An aspartate on the side of a helix stands out in this binding site, where it meets both greasy side chains and a like charge from the starting binder. It belongs to the target, a TlpA family protein disulfide reductase from Verrucomicrobiaceae, and the binder is a nanobody. All structures and binding outcomes here come from computation, not from measurement.

Target sequence: MKKALFVCALLALPGLGLAKDKKEETAVPSASVDQVRWGTPANEAAFDKDQLKGKVVVVEQWGVHCAPCIASLPNLAKMAKTYEKSGLVIVGLESQNGSKEEITKLINDARVKYPIQSGGSVPVSSSGIPHALVFGADGKLTWHGNPHDEDFEKEVKKALREAKAGAKTESKL

Starting nanobody: QVQLVETGGGLVQPGGSLRLSCTASGFDSPNAWMTWYRQAPGKQRELVAVISSDGKITNYTDSVRGRFTISRDNTKNMVYLQMNSLKPEDTAVYYCNVDYRSSWGQGTQVTVSS

Here is the predicted structure of the unmutated complex.
């Protein structure tokens, strides 16, 4: 006759006292631009994923019904223009099933000239949009977060400086 | 150099209305996108509303949608925030901004209290 042994005793749960710091662990995940699943073109800007090699790439997830996303568009357009000759490429992934008309109206008024895609996905989760990923010229993720974060443009500029330094080293080889 | 001046704040009862104004000066781009932010005590500054350069595109954070209306008059370089059905949680300093990149003004205090 087996008895079910209720070992209630001794869930000494000191391990549950391992409350982690609430804002901990912000290490940048290991990811590559090659892991991005590109969507379909939503504007006339030329896009060729094979032309991204050696570029600093920003992939920005946004949506036509997202007020903070929409508010980011003019700054992203300005950054894309300002840093184009420095090797920056920005690609937007519209993720709220916006119609071509909705997307076109928003990006034209914001003067976006960089590629916009419908759909697609990125290799790193976020709690919401807008969500930007910065890939260095070597294709490795260097930062991700909200593009309204003051660190966003700082991290883009950092990636561009590192790309310039790496290009000089490569040309010596 | 962009200078931003927010006015129209004040003390109002719940359910009341206020209209905020933003005057922008010292910038060369007459067609900039404009935003309203707010910052409650001890909280991060948050986006409230955005308006495109020609005023035809507007959007709002969910907590104010249907109660607040952003508008602009480009002939006067003015942006407005009409705030209706005000709630205690709308209590904050309100700031306008241009293209997210300009310096912040001093803001205007909105207090919603019984």
């Amino acid at each position: 006759m087996k008895k079910a042994l209720f070992v209630c005793a001794l869930l000494a749960l000191p391990g549950l006292g391992l409350a982690k710091d609430k804002k901990e662990e912000t290490a940048v995940p290991s990811a590559s631009v090659d892991q991005v699943r590109w969507g379909t073109p939503a504007n006339e800007a030329a896009f060729d994923k094979d032309q991204l090699k050696g570029k600093v790439v920003v992939v920005e997830q946004w949506g036509v019904h997202c007020a903070p996303c929409i508010a980011s568009l003019p700054n992203l357009a300005k950054m894309a223009k300002t840093y184009e000759k420095s090797g920056l490429v920005i690609v937007g992934l519209e993720s709220q099933n916006g119609s071509k008309e909705e997307i076109t109206k928003l990006i034209n008024d914001a003067r976006v000239k960089y590629p916009i895609q419908s759909g697609g996905s990125v290799p790193v989760s976020s709690s919401g949009i807008p969500h930007a990923l910065v890939f260095g010229a070597d294709g490795k993720l260097t930062w991700h977060g909200n593009p309204h974060d003051e660190d966003f443009e700082k991290e883009v500029k950092k990636a561009l400086r590192e790309a310039k330094a790496g290009a000089k080293t490569e040309s010596k080889l | 150099q962009v200078q931003l001046v927010e006015t129209g704040g004040g003390l109002v009862q719940p359910g009341g209305s206020l209209r905020l104004s933003c005057t922008a000066s010292g910038f060369d781009s007459p067609n900039a996108w404009m935003t309203w932010y707010r910052q409650a005590p001890g909280k991060q500054r948050e986006l409230v509303a955005v308006i495109s350069s020609d005023g035809k595109i507007t959007n709002y954070t969910d907590s104010v949608r249907g109660r607040f209306t952003i508008s602009r008059d480009n002939t006067k370089n003015m942006v407005y925030l009409q705030m209706n059905s005000l709630k205690p949680e709308d209590t904050a300093v309100y700031y306008c901004n241009v293209d997210y990149r300009s310096s912040w003004g001093q803001g205007t205090q909105v207090t919603v209290s019984s």

Numbering runs sequentially along each chain, without an antibody scheme. The aspartate is the target's D109. The nanobody's W33, in CDR1, hydrogen bonds to its backbone and rests against it and the target's I70, P74 and A110. From CDR2, I57 lies on the target's K105, L106 and D109, V50 on A71, and N59 on A67 and I70, while D54 sits close to D109 despite their shared charge. Framework residue L47 covers the target's A67. In CDR3, Y100 touches the target's S72 and H148, and R101 hydrogen bonds to N75.

Each mutant is built on the best design so far and compared with it. Changes always refer to nanobody residues.

We begin with I57D, which replaces the CDR2 isoleucine lying across the target's K105, L106 and D109. This mutant ranks far lower, and the starting design stays. No reliable pose emerges, so the reason must be inferred: aspartate gives up nonpolar contact with L106 and would bring another negative charge toward D109.

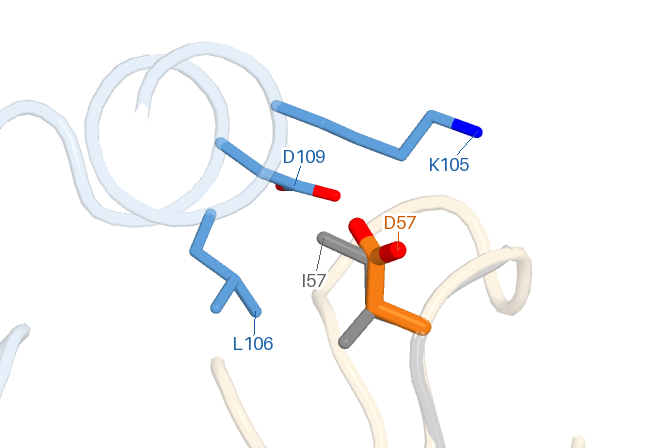
I57D overlaid on the earlier pose, with the old side chain gray, the new one orange and the target's K105, L106 and D109 blue. The close-ups each come from a single predicted structure, whose polar contacts are dashed; the description keeps to bonds found in a majority of the models.

D99L changes a CDR3 aspartate that only grazes the target's P74 and N75. Predicted binding is greatly reduced, and the change is dropped. The complex cannot be modelled with confidence. So light a contact hardly explains the loss, although leucine may fit poorly here or alter the shape of the loop.

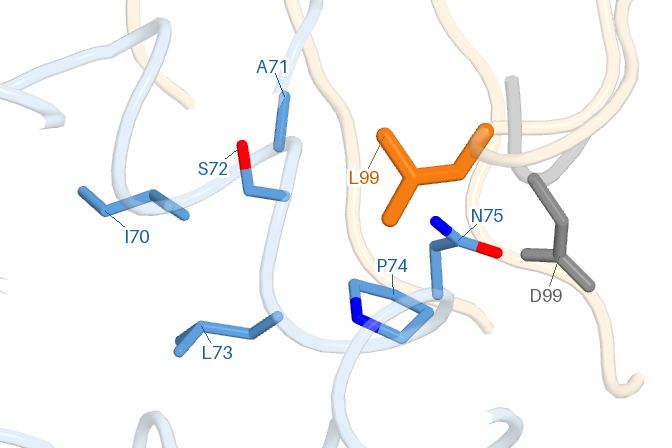
D99L overlaid on the earlier pose, beside the target's stretch from I70 to N75.

I57K puts a positive charge in place of the isoleucine on the target's K105, L106 and D109. The mutant is predicted to bind far worse and is set aside, having no dependable pose. Lysine could in principle pair with D109, but it would also approach K105. Since neither charge is tolerated, the likely common cost is the loss of a compact hydrophobic side chain.

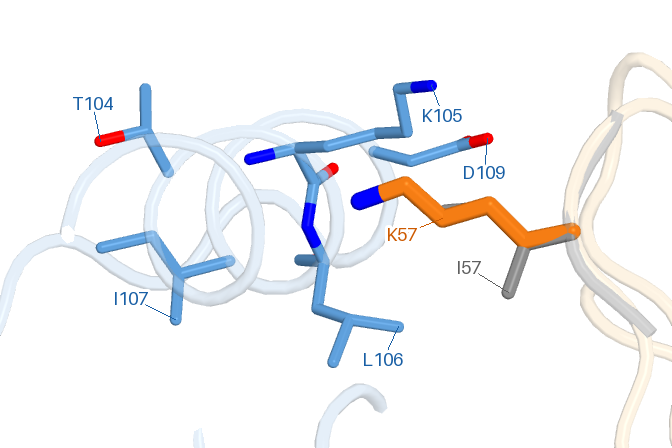
I57K overlaid on the earlier pose, near the target's K105, L106 and D109.

The next mutant combines S53M and R101L. S53, in CDR2, has no lasting contact with the target, whereas R101, in CDR3, hydrogen bonds to its N75. The pair ranks lower and is not kept. Its placement is uncertain. Losing the hydrogen bond may matter, as may adding greasy side chains in polar surroundings, but we cannot divide the blame.

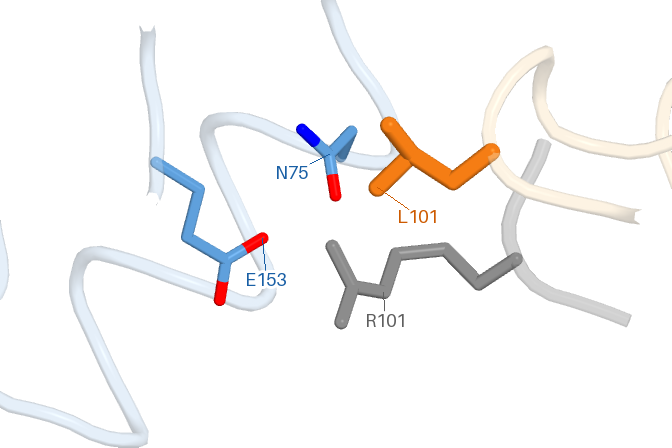
R101L, with the target's N75 and E153.

S29F and Y100N also arrive together. S29, in CDR1, makes no regular contact, and Y100, in CDR3, leans on the target's S72 and H148. Predicted binding is improved, making this the best design so far. F29 also stays clear of the target, while N100 keeps touching H148 and adds a hydrogen bond to it. A small amide may suit that histidine, but F29 could act through the shape of CDR1, so neither change earns the credit alone.

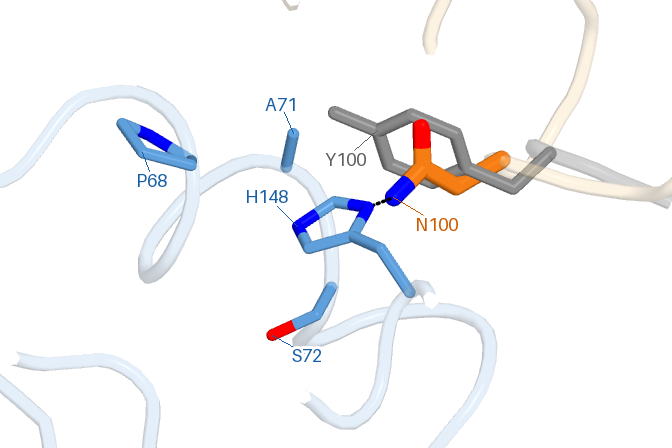
Y100N, with the target's P68, A71, S72 and H148.

S53D gives a negative charge to the CDR2 serine that has no stable partner on the target. The mutant ranks higher, and we carry it forward. D53 forms a salt bridge with the target's R111, a loop residue just beyond D109. The gain probably comes from engaging this charge without giving up an existing contact.

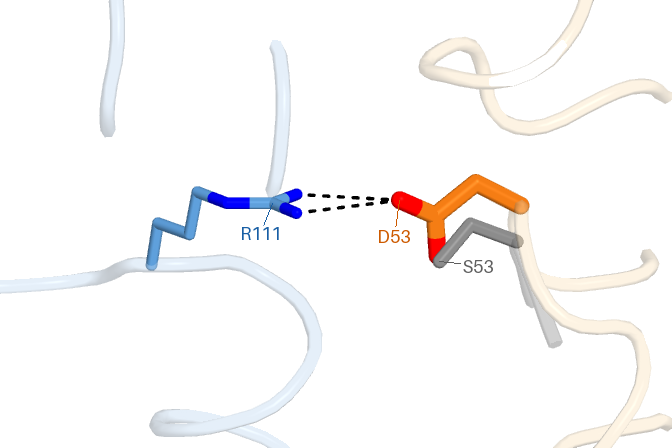
S53D, with the target's R111.

With I57W, the isoleucine against the target's K105, L106 and D109 becomes a large aromatic residue. This mutant is predicted to bind much worse, so isoleucine stays. No convincing pose is found. Being hydrophobic is apparently not enough, and the broad, rigid ring may not fit against the helix.

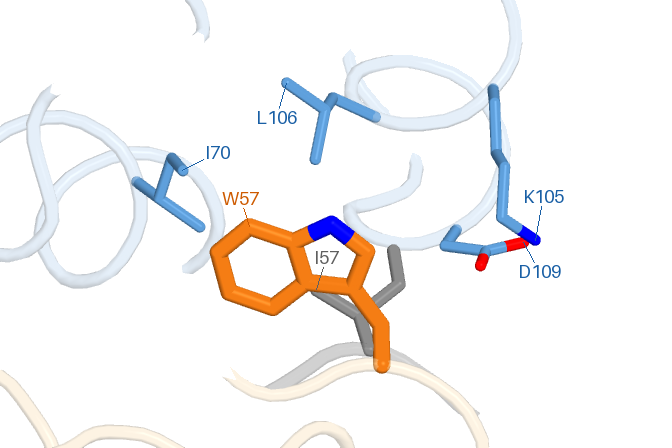
I57W overlaid on the earlier pose, with the target's I70, K105, L106 and D109.

Now take V50D with D99S. V50, in CDR2, at this point covers the target's A67, I70 and A71, while D99 brushes A71, S72, P74 and N75. The double mutant ranks far lower and is discarded, with no trustworthy model of the complex. Burying a carboxylate against alanine and isoleucine is usually costly, which makes V50D a suspect, but D99S may contribute too.

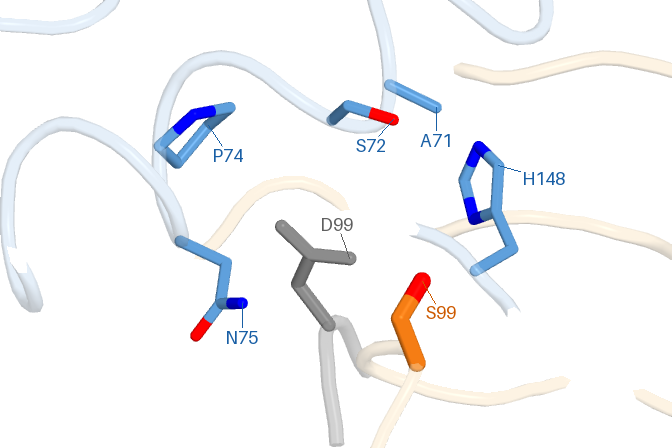
D99S overlaid on the earlier pose, with the target's A71, S72, P74, N75 and H148.

R101T shortens the CDR3 arginine, which now rests against the target's H148. Predicted binding is essentially unchanged, and the best design so far keeps its arginine. T101 makes no persistent contact with the target, suggesting that the arginine's contact with H148 contributes little.

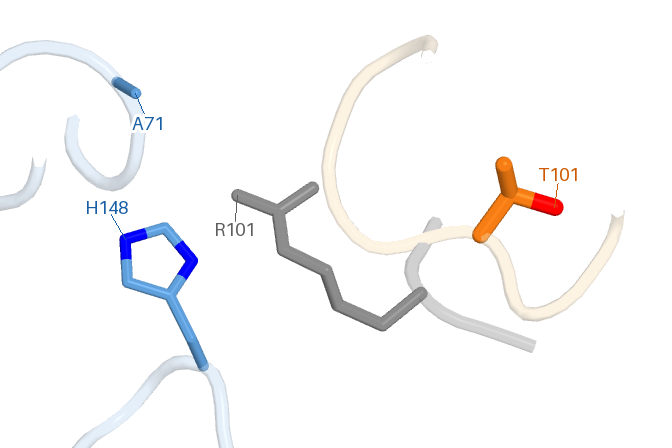
R101T, with the target's A71 and H148.

I57G removes the side chain that lies on the target's K105, L106 and D109. The mutant ranks lower and is left behind. Glycine only skims D109, the nanobody shifts, and its D54 moves away from D109. Any relief of that repulsion seems too small to repay the lost packing, and glycine may also loosen CDR2.

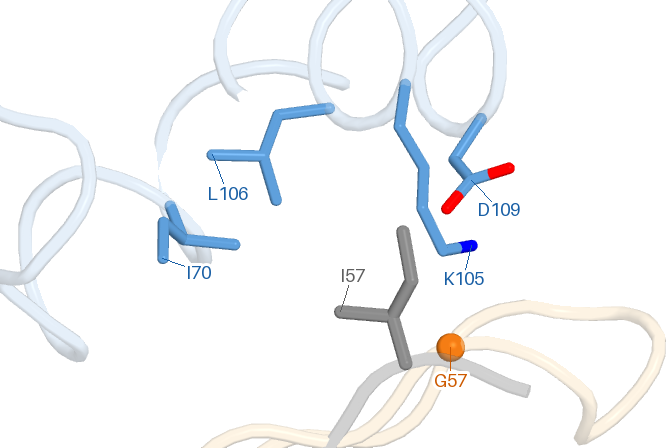
I57G, with the target's I70, K105, L106 and D109.

S102Y enlarges a CDR3 serine that has no consistent contact with the target. This mutant is predicted to bind better and becomes the best design so far. Y102 lies against the target's E150. The ring likely helps by reaching surface that serine cannot, since even a glutamate offers nonpolar carbons to rest on.

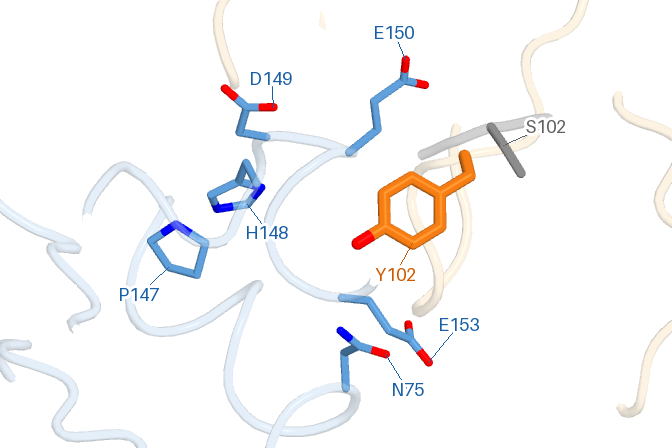
S102Y, with the target's N75, E153 and the stretch from P147 to E150.

N59H swaps the CDR2 asparagine touching the target's A67 and I70 for a histidine. Predicted binding is sharply reduced, so N59 remains. H59 retains both contacts and also reaches the target's H65. These contacts do not explain the drop, though they remind us that touching more of the target need not improve the fit.

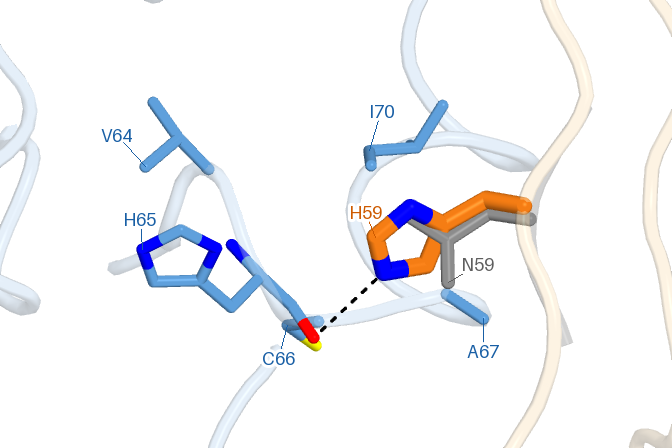
N59H, with the target's V64, H65, C66, A67 and I70.

V50T trades a methyl group for a hydroxyl on the valine that sits against the target's I70 and A71. The mutant ranks far lower and is rejected. Its bound arrangement cannot be predicted reliably. Threonine nearly matches valine in shape, so polarity is the likely problem: the hydroxyl would shed water and find no partner among these side chains. That reading also fits the earlier mutant containing V50D.

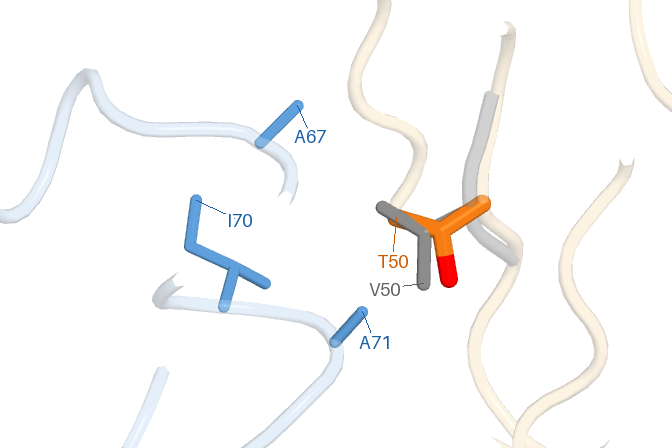
V50T overlaid on the earlier pose, with the target's A67, I70 and A71.

R101N revisits the CDR3 arginine, which by now has no sustained contact with the target. The mutant is predicted to bind far worse, and arginine is retained. N101 has no such contact either, so the interface offers no explanation. Threonine was tolerated here in an earlier background, which argues against a simple need for positive charge. An effect on loop shape is possible.

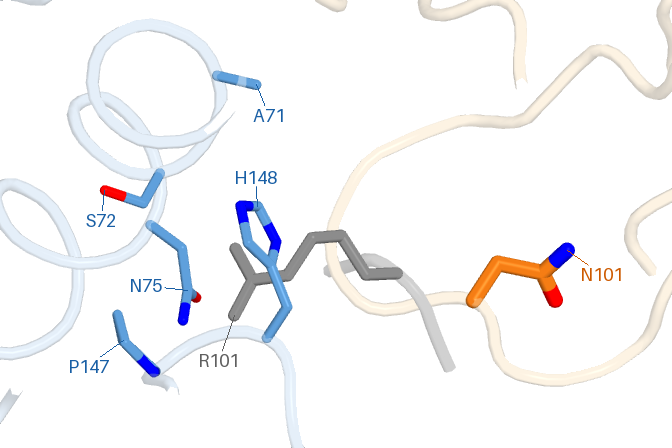
R101N, with the target's A71, S72, N75, P147 and H148.

K56S shortens a CDR2 lysine that makes only glancing contact with the target's K105. It ranks higher, and the serine is carried forward. S56 hydrogen bonds to both K105 and D109 of the target. A hydroxyl can accept from lysine and donate to aspartate, which plausibly suits this mixed pair, and removing a positive charge near K105 may help as well.

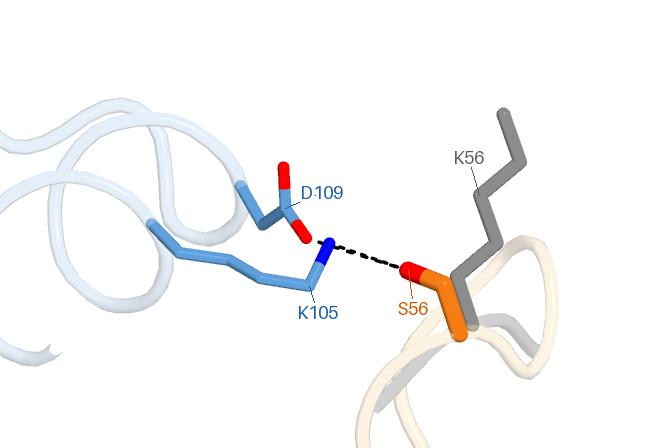
K56S, with the target's K105 and D109.

D99P replaces the CDR3 aspartate, which in the current model forms a salt bridge with the target's K78. Predicted binding is improved, giving a new best design so far. The salt bridge is gone, and P99 sits against the target's A71.

Its neighbors adjust too. N100 gains contact with the target's N75 and a hydrogen bond to the backbone of P147. Y102 gains a hydrogen bond to the backbone of the target's H148, while the nanobody's Y37 loses its bond to that residue. Proline restricts the backbone and may hold CDR3 in a favorable shape, something neither leucine nor serine would do in the same way.

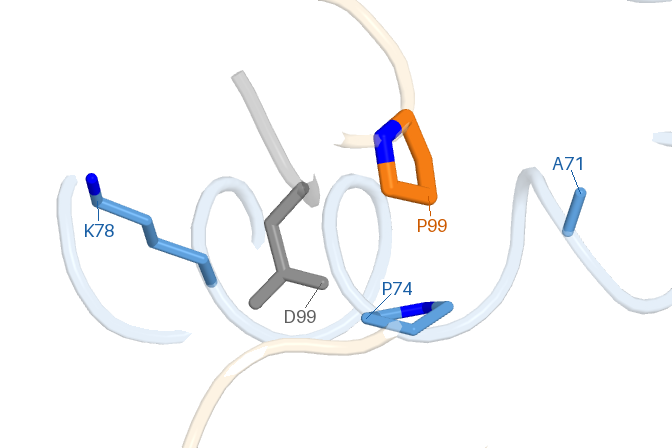
D99P, with the target's A71, P74 and K78.

Y102D replaces the tyrosine that lies along the target's H148, D149 and E150 and hydrogen bonds to the backbone of H148. The mutant ranks lower, so tyrosine stays. D102 loses these interactions and places its negative charge near E150. Lost packing and repulsion probably both count, consistent with tyrosine's earlier advantage over serine.

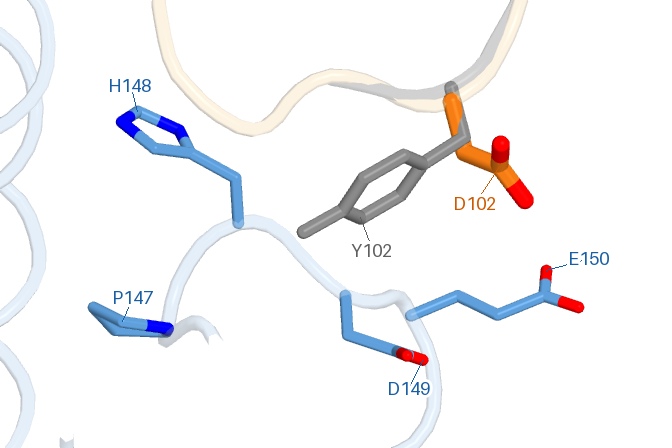
Y102D, with the target's P147, H148, D149 and E150.

The best design overall is therefore the mutant that added D99P. It carries S29F, S53D, K56S, D99P, Y100N and S102Y, ranks far higher than the start, and has a confidently predicted interface.

Final nanobody: QVQLVETGGGLVQPGGSLRLSCTASGFDFPNAWMTWYRQAPGKQRELVAVISDDGSITNYTDSVRGRFTISRDNTKNMVYLQMNSLKPEDTAVYYCNVPNRYSWGQGTQVTVSS

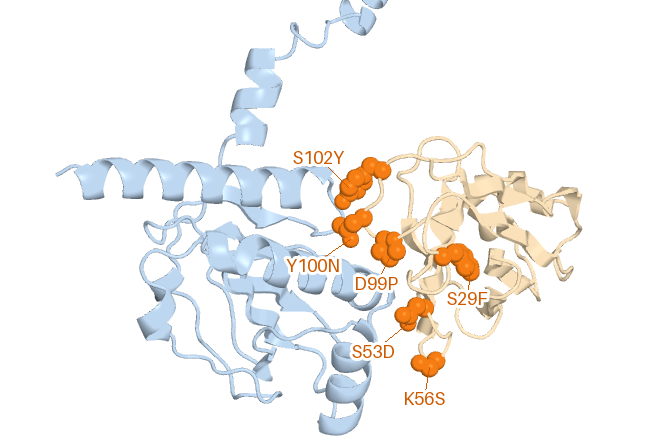
The whole final complex, with the target pale blue, the nanobody pale orange and side chains that differ from the start as orange spheres.

What does this target want from a binder? The predictions favor a hydrophobic center, with the nanobody's V50 on the target's A67, I70 and A71, and its I57 on K105, L106 and D109. W33 and L47 flank these contacts in the model, though neither was varied. At the edge, the predictions favor matched polar groups: an aspartate at 53 for the target's R111, and a small hydroxyl at 56 for its K105 and D109.

In CDR3 they favor proline at 99 against the target's A71 and tyrosine at 102 along H148 to E150. Asparagine at 100 reaches the target's N75 and P147, although its benefit was never separated from that of F29.

The predictions disfavor polarity at nanobody position 50, and charge, a bulky ring or no side chain at 57. They also argue against a negative charge at 102 facing the target's E150 and, for less clear reasons, against histidine at 59, leucine at 99 and asparagine at 101.